Nanobody mutations against a Savagea DUF1934 family protein

The starting design was a nanobody (VHH) that met its target, a DUF1934 family protein from Savagea, with all three CDR loops and part of its framework. All structures and binding changes here were computed, and none was checked by experiment.

Target: MEQAIQLKIRSLIQHPGHEPMIEYQKVAGTLFKKARSTYIRYDDRMSGEVIQTTLKVSERELVIFRKGAVTMKLPLTIGLRRAATYSNNGMNMQLESEAERLLVRREEDQYSIDVTYHLYANEDKLGTYELALTYTEATK

Starting design: QVQLQESGGGLVQAGGSLRLSCAASGSVTYISNMGWYRQAPGKQREFVAISFYTVKVYAGSVKGRFTISRDNAKNTVYLQMNSLEPEDTAVYYCNVEINGFQYWGQGTQVTVSA

The predicted pose of the binder on its target:
């Protein structure tokens, strides 16, 4: 069902011609499994407003959902541009998302998820992003 | 540390024009989005116009009347508002996204009289 977890998160944003922005967070989150997918949910503390992030992890796909100050749906598949969405208080954009790297690893009860992805608008590359999470599943 | 400084609001008669500006200062590296939202009394804040990366996007109610522009050297966004109508009366808020973080200005009042 649902399980409380502690997440260590490294986020990287790389825009052309600028130094990368790197952020580290330790946040509480929830883990739940449904069918063949694992869901990880946490509140992002990088902005002045709360943004809830949900990761849906399945065999060959990661979908990032963000809700709050902005709303996003980013489906990520290696080597495939997927339709993605961004909205902010009624401003809506159709984007494309594509994973360059997606690794889901488990070592005993420790799990890690590493994704590197790109976003595009109107054929222009907007930037490159990395998201790395680690957590431990609790045992009774 | 990012500060937003809005200016250009005021009172204008219907059919008139105003130009809003919003300058970002402080620890500003790369601004992906700069734009404007507005909130009339008793209503929810609504989108007006944004420079989303290099793409300019407008709400349908202002398209053709309002023009957004950026001066990247000054980290400043402008909203040229022409053919103003009483329904454009609202507090206008600057919105800026820098490396995934959202920042909002304090708002500037625009009042359009009949």

Numbering is sequential along each chain, and residues belong to the binder unless marked as the target's. In CDR1, Tyr30 lay against target His15 and His18. In CDR2, Phe52 covered target Tyr86, Met91, Met93 and Leu95, while Tyr53 touched target Leu126 and hydrogen-bonded to target Tyr129. Tyr37 and Asn95 hydrogen-bonded to target Asn88, and Glu97 to target Tyr86. Further along CDR3, Phe101 rested on target Met46 and Ser47, and Gln102 on target Val70.

The first candidate changed tyrosine 53 to serine and phenylalanine 101 to isoleucine, and was predicted to bind much more weakly than the start. Ile101 kept the old contacts, but the short Ser53 lost the bond to target Tyr129 and only grazed target Leu126, which may explain the drop.

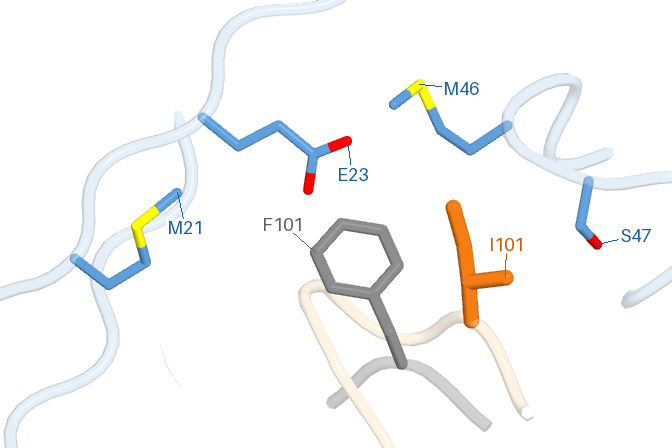
Phenylalanine 101 to isoleucine near target Met46 and Ser47, with the old side chain gray, the new one orange and target residues blue. Throughout, dashed lines are the polar contacts of just the one model drawn; the text follows the consensus of the predictions, so the two can differ.

Changing tyrosine 30 to tryptophan, phenylalanine 101 to tyrosine and glutamine 102 to arginine gave far lower predicted affinity. Each mutation enlarged an interface side chain, but no reliable pose emerged to show whether crowding was responsible.

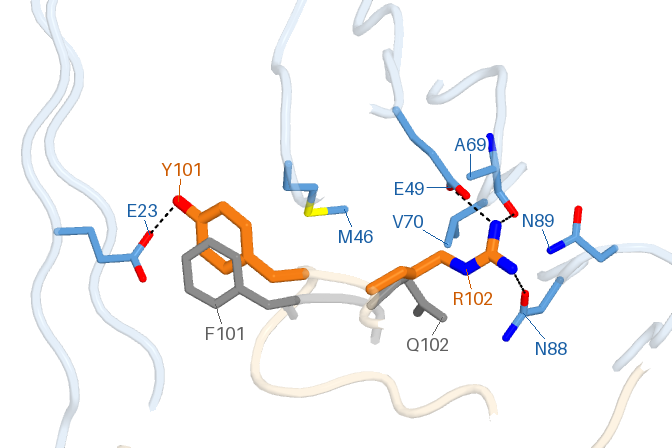
Glutamine 102 to arginine and phenylalanine 101 to tyrosine, with target Met46 and Val70.

Phenylalanine 101 to aspartate with glutamine 102 to isoleucine was predicted to be beneficial. Asp101 replaced aromatic packing with hydrogen bonds to target Ser47 and the target Gly48 backbone, suggesting that this loop suits a small polar acceptor. Ile102 extended the contact at target Val70 to target Ala69 and Asn88. This candidate became the current lead.

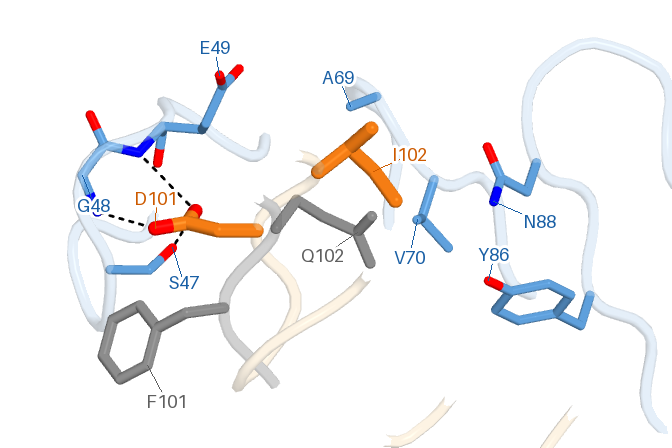
Phenylalanine 101 to aspartate and glutamine 102 to isoleucine, with target Ser47, Gly48 and Val70.

With tyrosine 30 to valine and valine 57 to alanine, the modelled interaction became much weaker. Both mutations trimmed side chains that had touched the target, at its His15 and His18 and at its Met93 respectively. Lost packing was plausible, though the pose was uncertain.

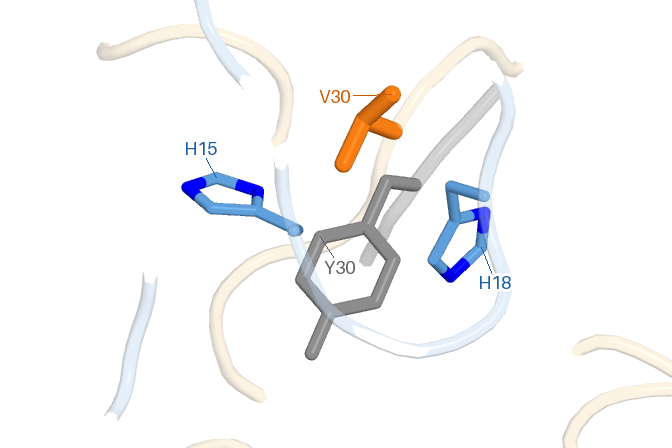
Tyrosine 30 to valine, with target His15 and His18.

The next candidate combined glutamate 97 to glutamine, glycine 100 to phenylalanine and isoleucine 102 to asparagine, and was inferior by the score. Phe100 reached target Ile51, Arg66 and Val70, where glycine had offered little. Gln97 and Asn102 both hydrogen-bonded to target Asn88, but Asn95 lost its own bond there and the isoleucine's packing disappeared, perhaps outweighing the gains.

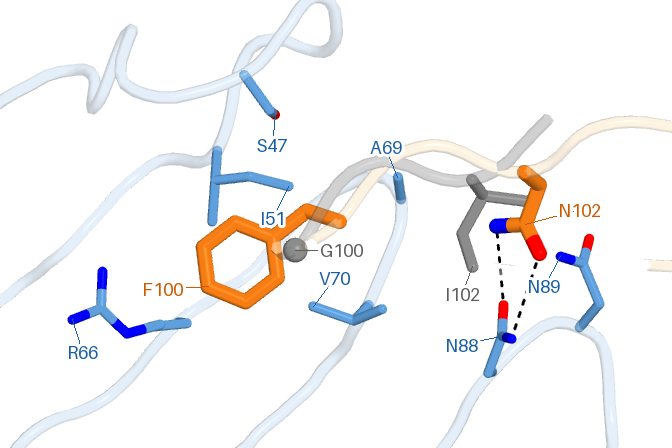
Glycine 100 to phenylalanine and isoleucine 102 to asparagine, with target Ile51, Arg66 and Asn88.

Making only glycine 100 to phenylalanine and isoleucine 102 to asparagine lowered predicted affinity sharply against the current lead. Similar trades recurred, and Phe52 also left target Tyr86. Since the previous candidate differed only by Gln97, glutamine apparently softened the loss.

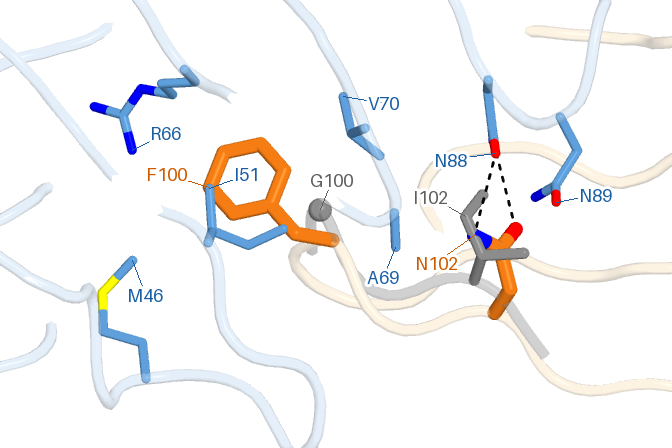
Glycine 100 to phenylalanine and isoleucine 102 to asparagine, with target Ile51, Val70 and Asn88.

Phenylalanine 52 to leucine plus threonine 54 to proline was predicted to be strongly deleterious. No dependable pose resulted. Leucine may have covered less of the hydrophobic patch around target Met93, and proline lacks the hydroxyl available to Thr54, which had hydrogen-bonded to target Asp124.

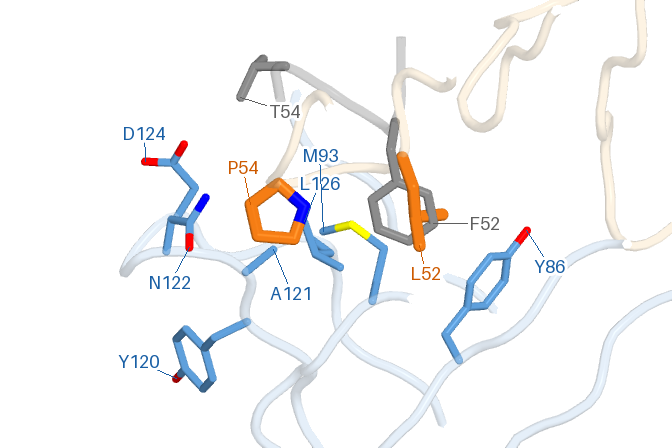
Phenylalanine 52 to leucine and threonine 54 to proline, laid onto the earlier pose beside target Met93 and Asp124.

A candidate carrying isoleucine 98 to proline, glycine 100 to phenylalanine and isoleucine 102 to asparagine was far inferior by the score. Ile98 had made no lasting target contact, and the mutant could not be placed reliably, so contacts did not explain the result.

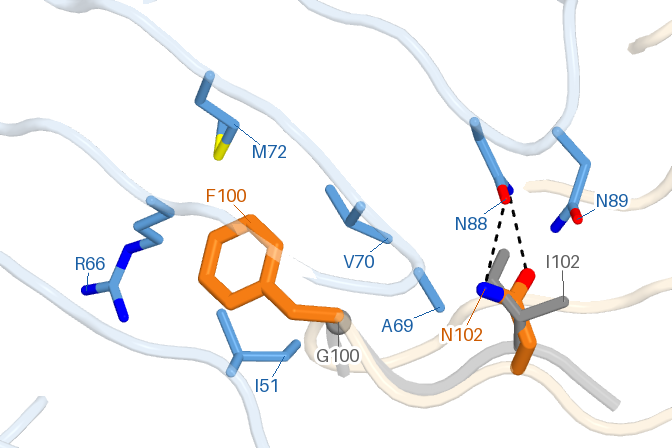
Isoleucine 102 to asparagine and glycine 100 to phenylalanine, with target Val70, Met72 and Asn88.

Valine 55 to leucine, glutamate 97 to glutamine and glycine 100 to phenylalanine together gave higher predicted affinity. Phe100 lay against target Met46, Ile51, Arg66 and Met72, probably filling largely nonpolar space that glycine had left empty, this time with Ile102 retained. Gln97 kept the bond to target Tyr86 without the charge, and Leu55, like valine, only skimmed the surface. All three mutations entered the current lead.

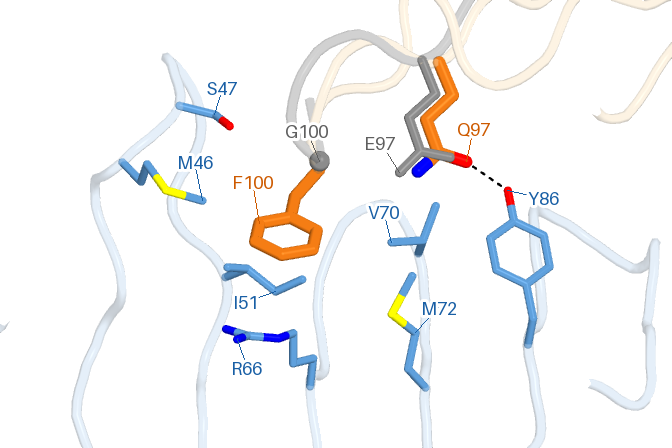
Glycine 100 to phenylalanine and glutamate 97 to glutamine, with target Met46, Met72 and Tyr86.

Reverting phenylalanine 100 to glycine and aspartate 101 to phenylalanine made the modelled interaction much weaker. The pose was unresolved, but the mutations removed both the newly packed ring and the aspartate that had bonded to the backbone of target Gly48 and Glu49.

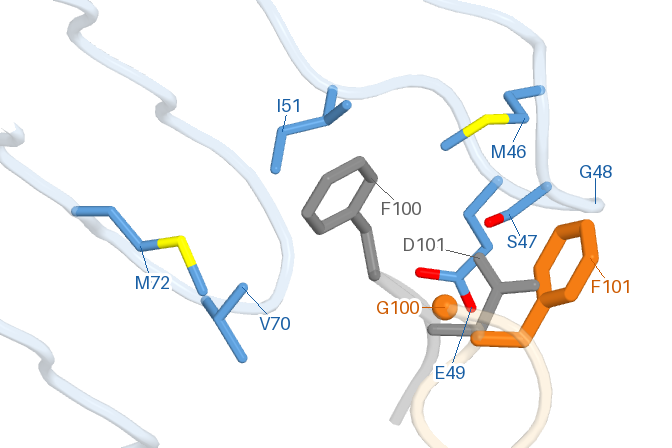
Phenylalanine 100 to glycine and aspartate 101 to phenylalanine, laid onto the earlier pose beside target Gly48, Glu49 and Met72.

After tyrosine 30 to isoleucine, tyrosine 53 to leucine and asparagine 99 to tyrosine, the nanobody was predicted to bind far more weakly. Ile30 and Tyr99 both reached target Ile13, but the binder shifted, separating Thr54 from target Asp124 and Phe100 from target Met46. The new packing seemingly came at the expense of established contacts.

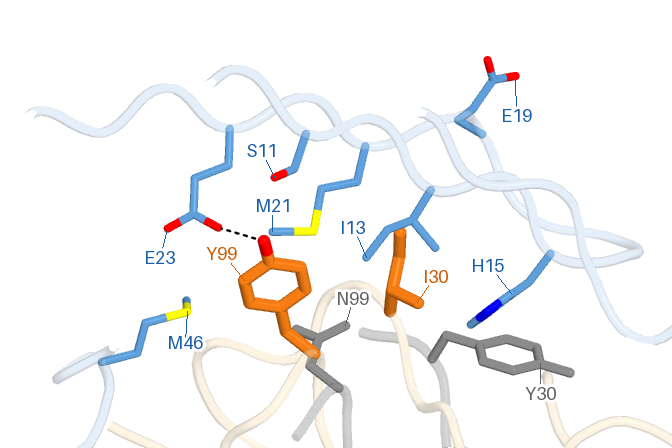
Asparagine 99 to tyrosine and tyrosine 30 to isoleucine, with target Ile13, His15 and Met21.

The candidate with isoleucine 98 to proline and isoleucine 102 to asparagine was predicted to bind more tightly. The pose moved, and the Pro98 backbone gained a hydrogen bond to target His15. Asn102 exchanged packing on target Ala69 and Val70 for bonds to target Glu49 and Asn88, while Phe100 now sat among target Met72, Tyr86, Leu119, Leu126 and Tyr129. Proline may have favored a loop shape that suited asparagine. Context mattered, because the same sequence without Leu55 and Gln97 had scored poorly. This became the current lead.

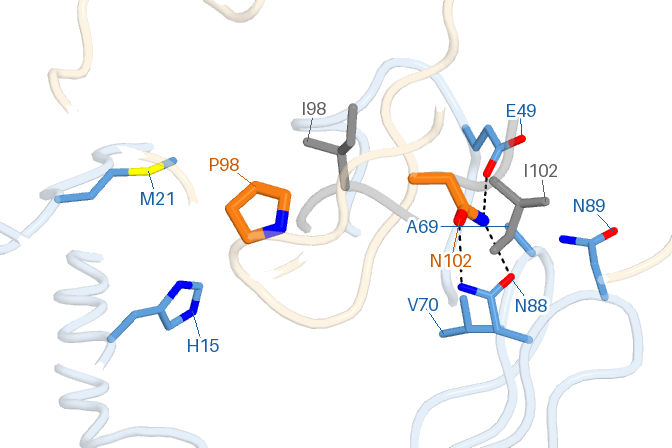
Isoleucine 102 to asparagine and isoleucine 98 to proline, with target His15, Glu49 and Asn88.

Asparagine 33 to threonine with threonine 54 to lysine was predicted to be neutral. Lys54 turned the hydrogen bond with target Asp124 into a salt bridge, while residue 33 lost its contact with target His15 and Pro98 its bond there. These effects may have cancelled, and neither mutation was kept.

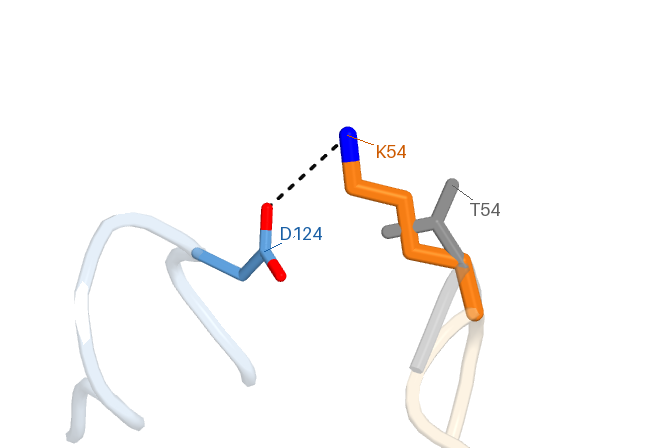
Threonine 54 to lysine, with target Asp124.

Changing glutamine 97 to glutamate and aspartate 101 to phenylalanine left predicted affinity much lower. Phe101 spread widely around target Met46 and Glu49, and Glu97 still bonded to target Tyr86. However, the framework lost Tyr37's packing on target Asn88 and Phe47's backbone bond to target Asn89, possibly the price of accommodating the ring.

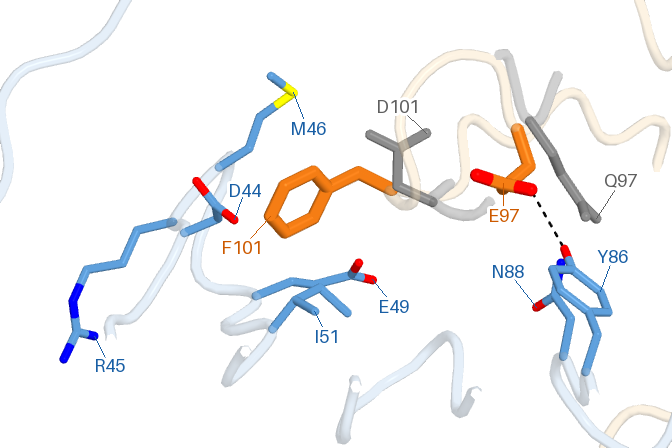
Aspartate 101 to phenylalanine and glutamine 97 to glutamate, with target Met46, Glu49 and Tyr86.

Serine 32 to methionine, tyrosine 53 to phenylalanine and tyrosine 103 to histidine were jointly predicted to be very deleterious. The shorter His103 lost tyrosine's bond to the target Met46 backbone. Met32 and Phe53 both touched target His15, but the pose shifted and the same framework contacts were lost.

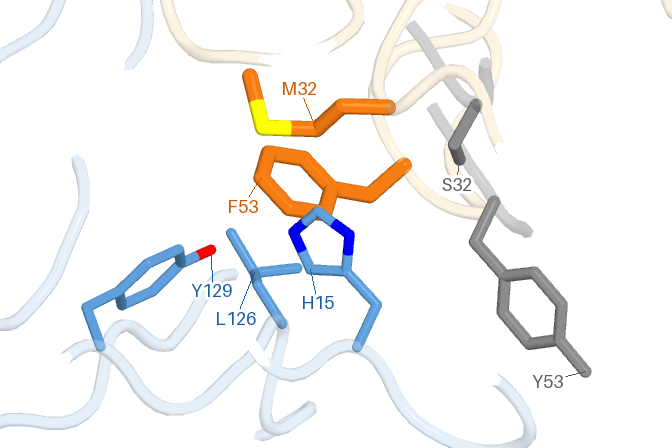
Tyrosine 53 to phenylalanine and serine 32 to methionine near target His15 and Leu126, with the old binder laid onto the new pose.

Tyrosine 30 to phenylalanine with asparagine 102 to proline greatly weakened the modelled interaction. Phe30 gained packing on target His15 and His18, but Pro98 lost its bond to the former. Pro102 contacted target Ser47 and Val70, which apparently did not replace asparagine's bonds to target Glu49 and Asn88.

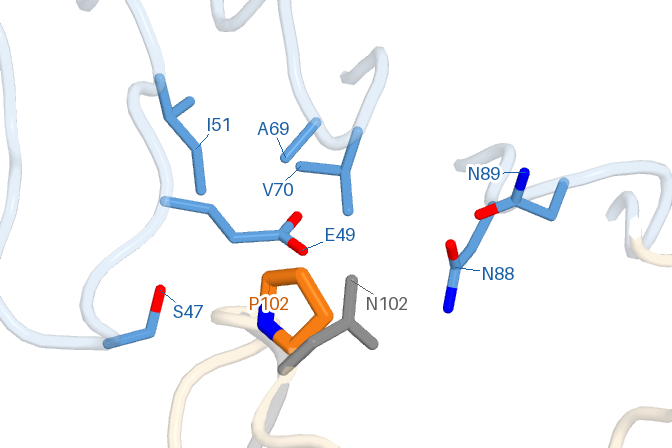
Asparagine 102 to proline, with target Ser47, Glu49 and Asn88.

Asparagine 33 to lysine plus phenylalanine 100 to proline was far inferior by the score. No trustworthy pose was found. Proline removed the ring from its hydrophobic cluster and may have disturbed the backbone bond to target Arg66, although lysine near target His15 could also have contributed.

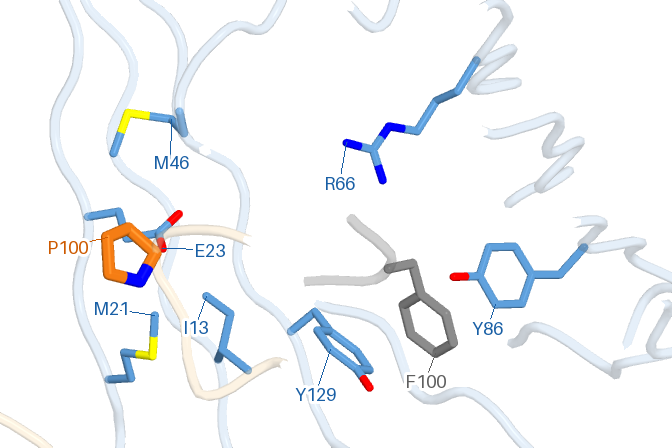
Phenylalanine 100 to proline, laid onto the earlier pose beside target Arg66, Tyr86 and Tyr129.

With asparagine 99 to isoleucine and phenylalanine 100 to valine, predicted affinity fell steeply. The binder shifted, and both positions lost their backbone bonds to target Arg66. Ile99 took over contact with target Met72 and Tyr129, but Val100 only brushed the surface, suggesting that these branched side chains could not stand in for the ring.

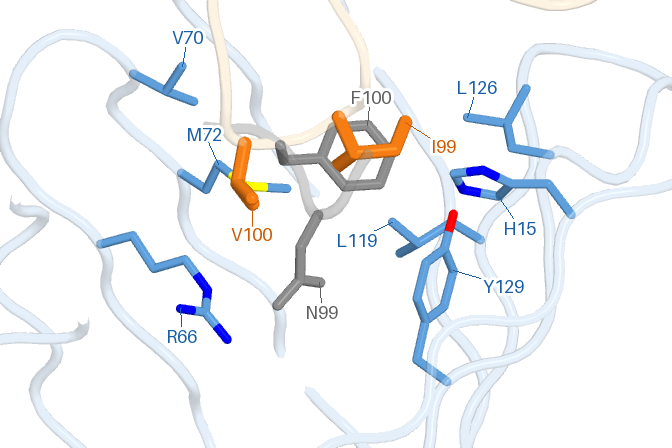
Phenylalanine 100 to valine and asparagine 99 to isoleucine, with target Arg66, Met72 and Tyr129.

The best design overall carried Leu55, Gln97, Pro98, Phe100, Asp101 and Asn102. It was predicted to bind far more tightly than the start, with a confidently modelled interface.

Final design: QVQLQESGGGLVQAGGSLRLSCAASGSVTYISNMGWYRQAPGKQREFVAISFYTLKVYAGSVKGRFTISRDNAKNTVYLQMNSLEPEDTAVYYCNVQPNFDNYWGQGTQVTVSA

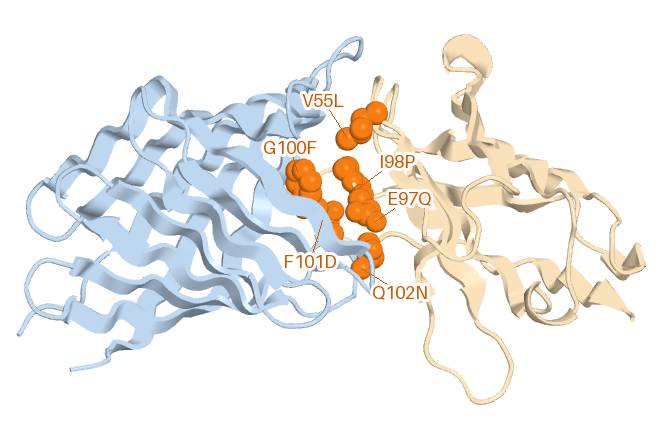
The final complex, with the target pale blue, the binder pale orange and side chains that differ from the start as orange spheres.

The predictions favored a CDR3 with an aromatic ring at 100, set among target Met72, Tyr86, Leu119, Leu126 and Tyr129. Around it they favored neutral amides at 97 and 102 to bond with target Tyr86, Asn88 and Glu49, a small polar aspartate at 101, and tyrosine at 103 beside target Met46 and Ser47. Pro98 and Asn102 were beneficial only as a pair added alongside Leu55, Gln97 and Phe100, so these are best treated as a set.

Elsewhere, the favored design kept Phe52 on target Met93 and Leu126, a polar partner at 54 for target Asp124, and framework Tyr37 and Phe47 against target Asn88 and Asn89. Although mutations came in groups, the predictions argued against shrinking the aromatics at 52, 53, 100 and 103, restoring phenylalanine at 101, or gaining local packing at the cost of established hydrogen bonds and framework contacts.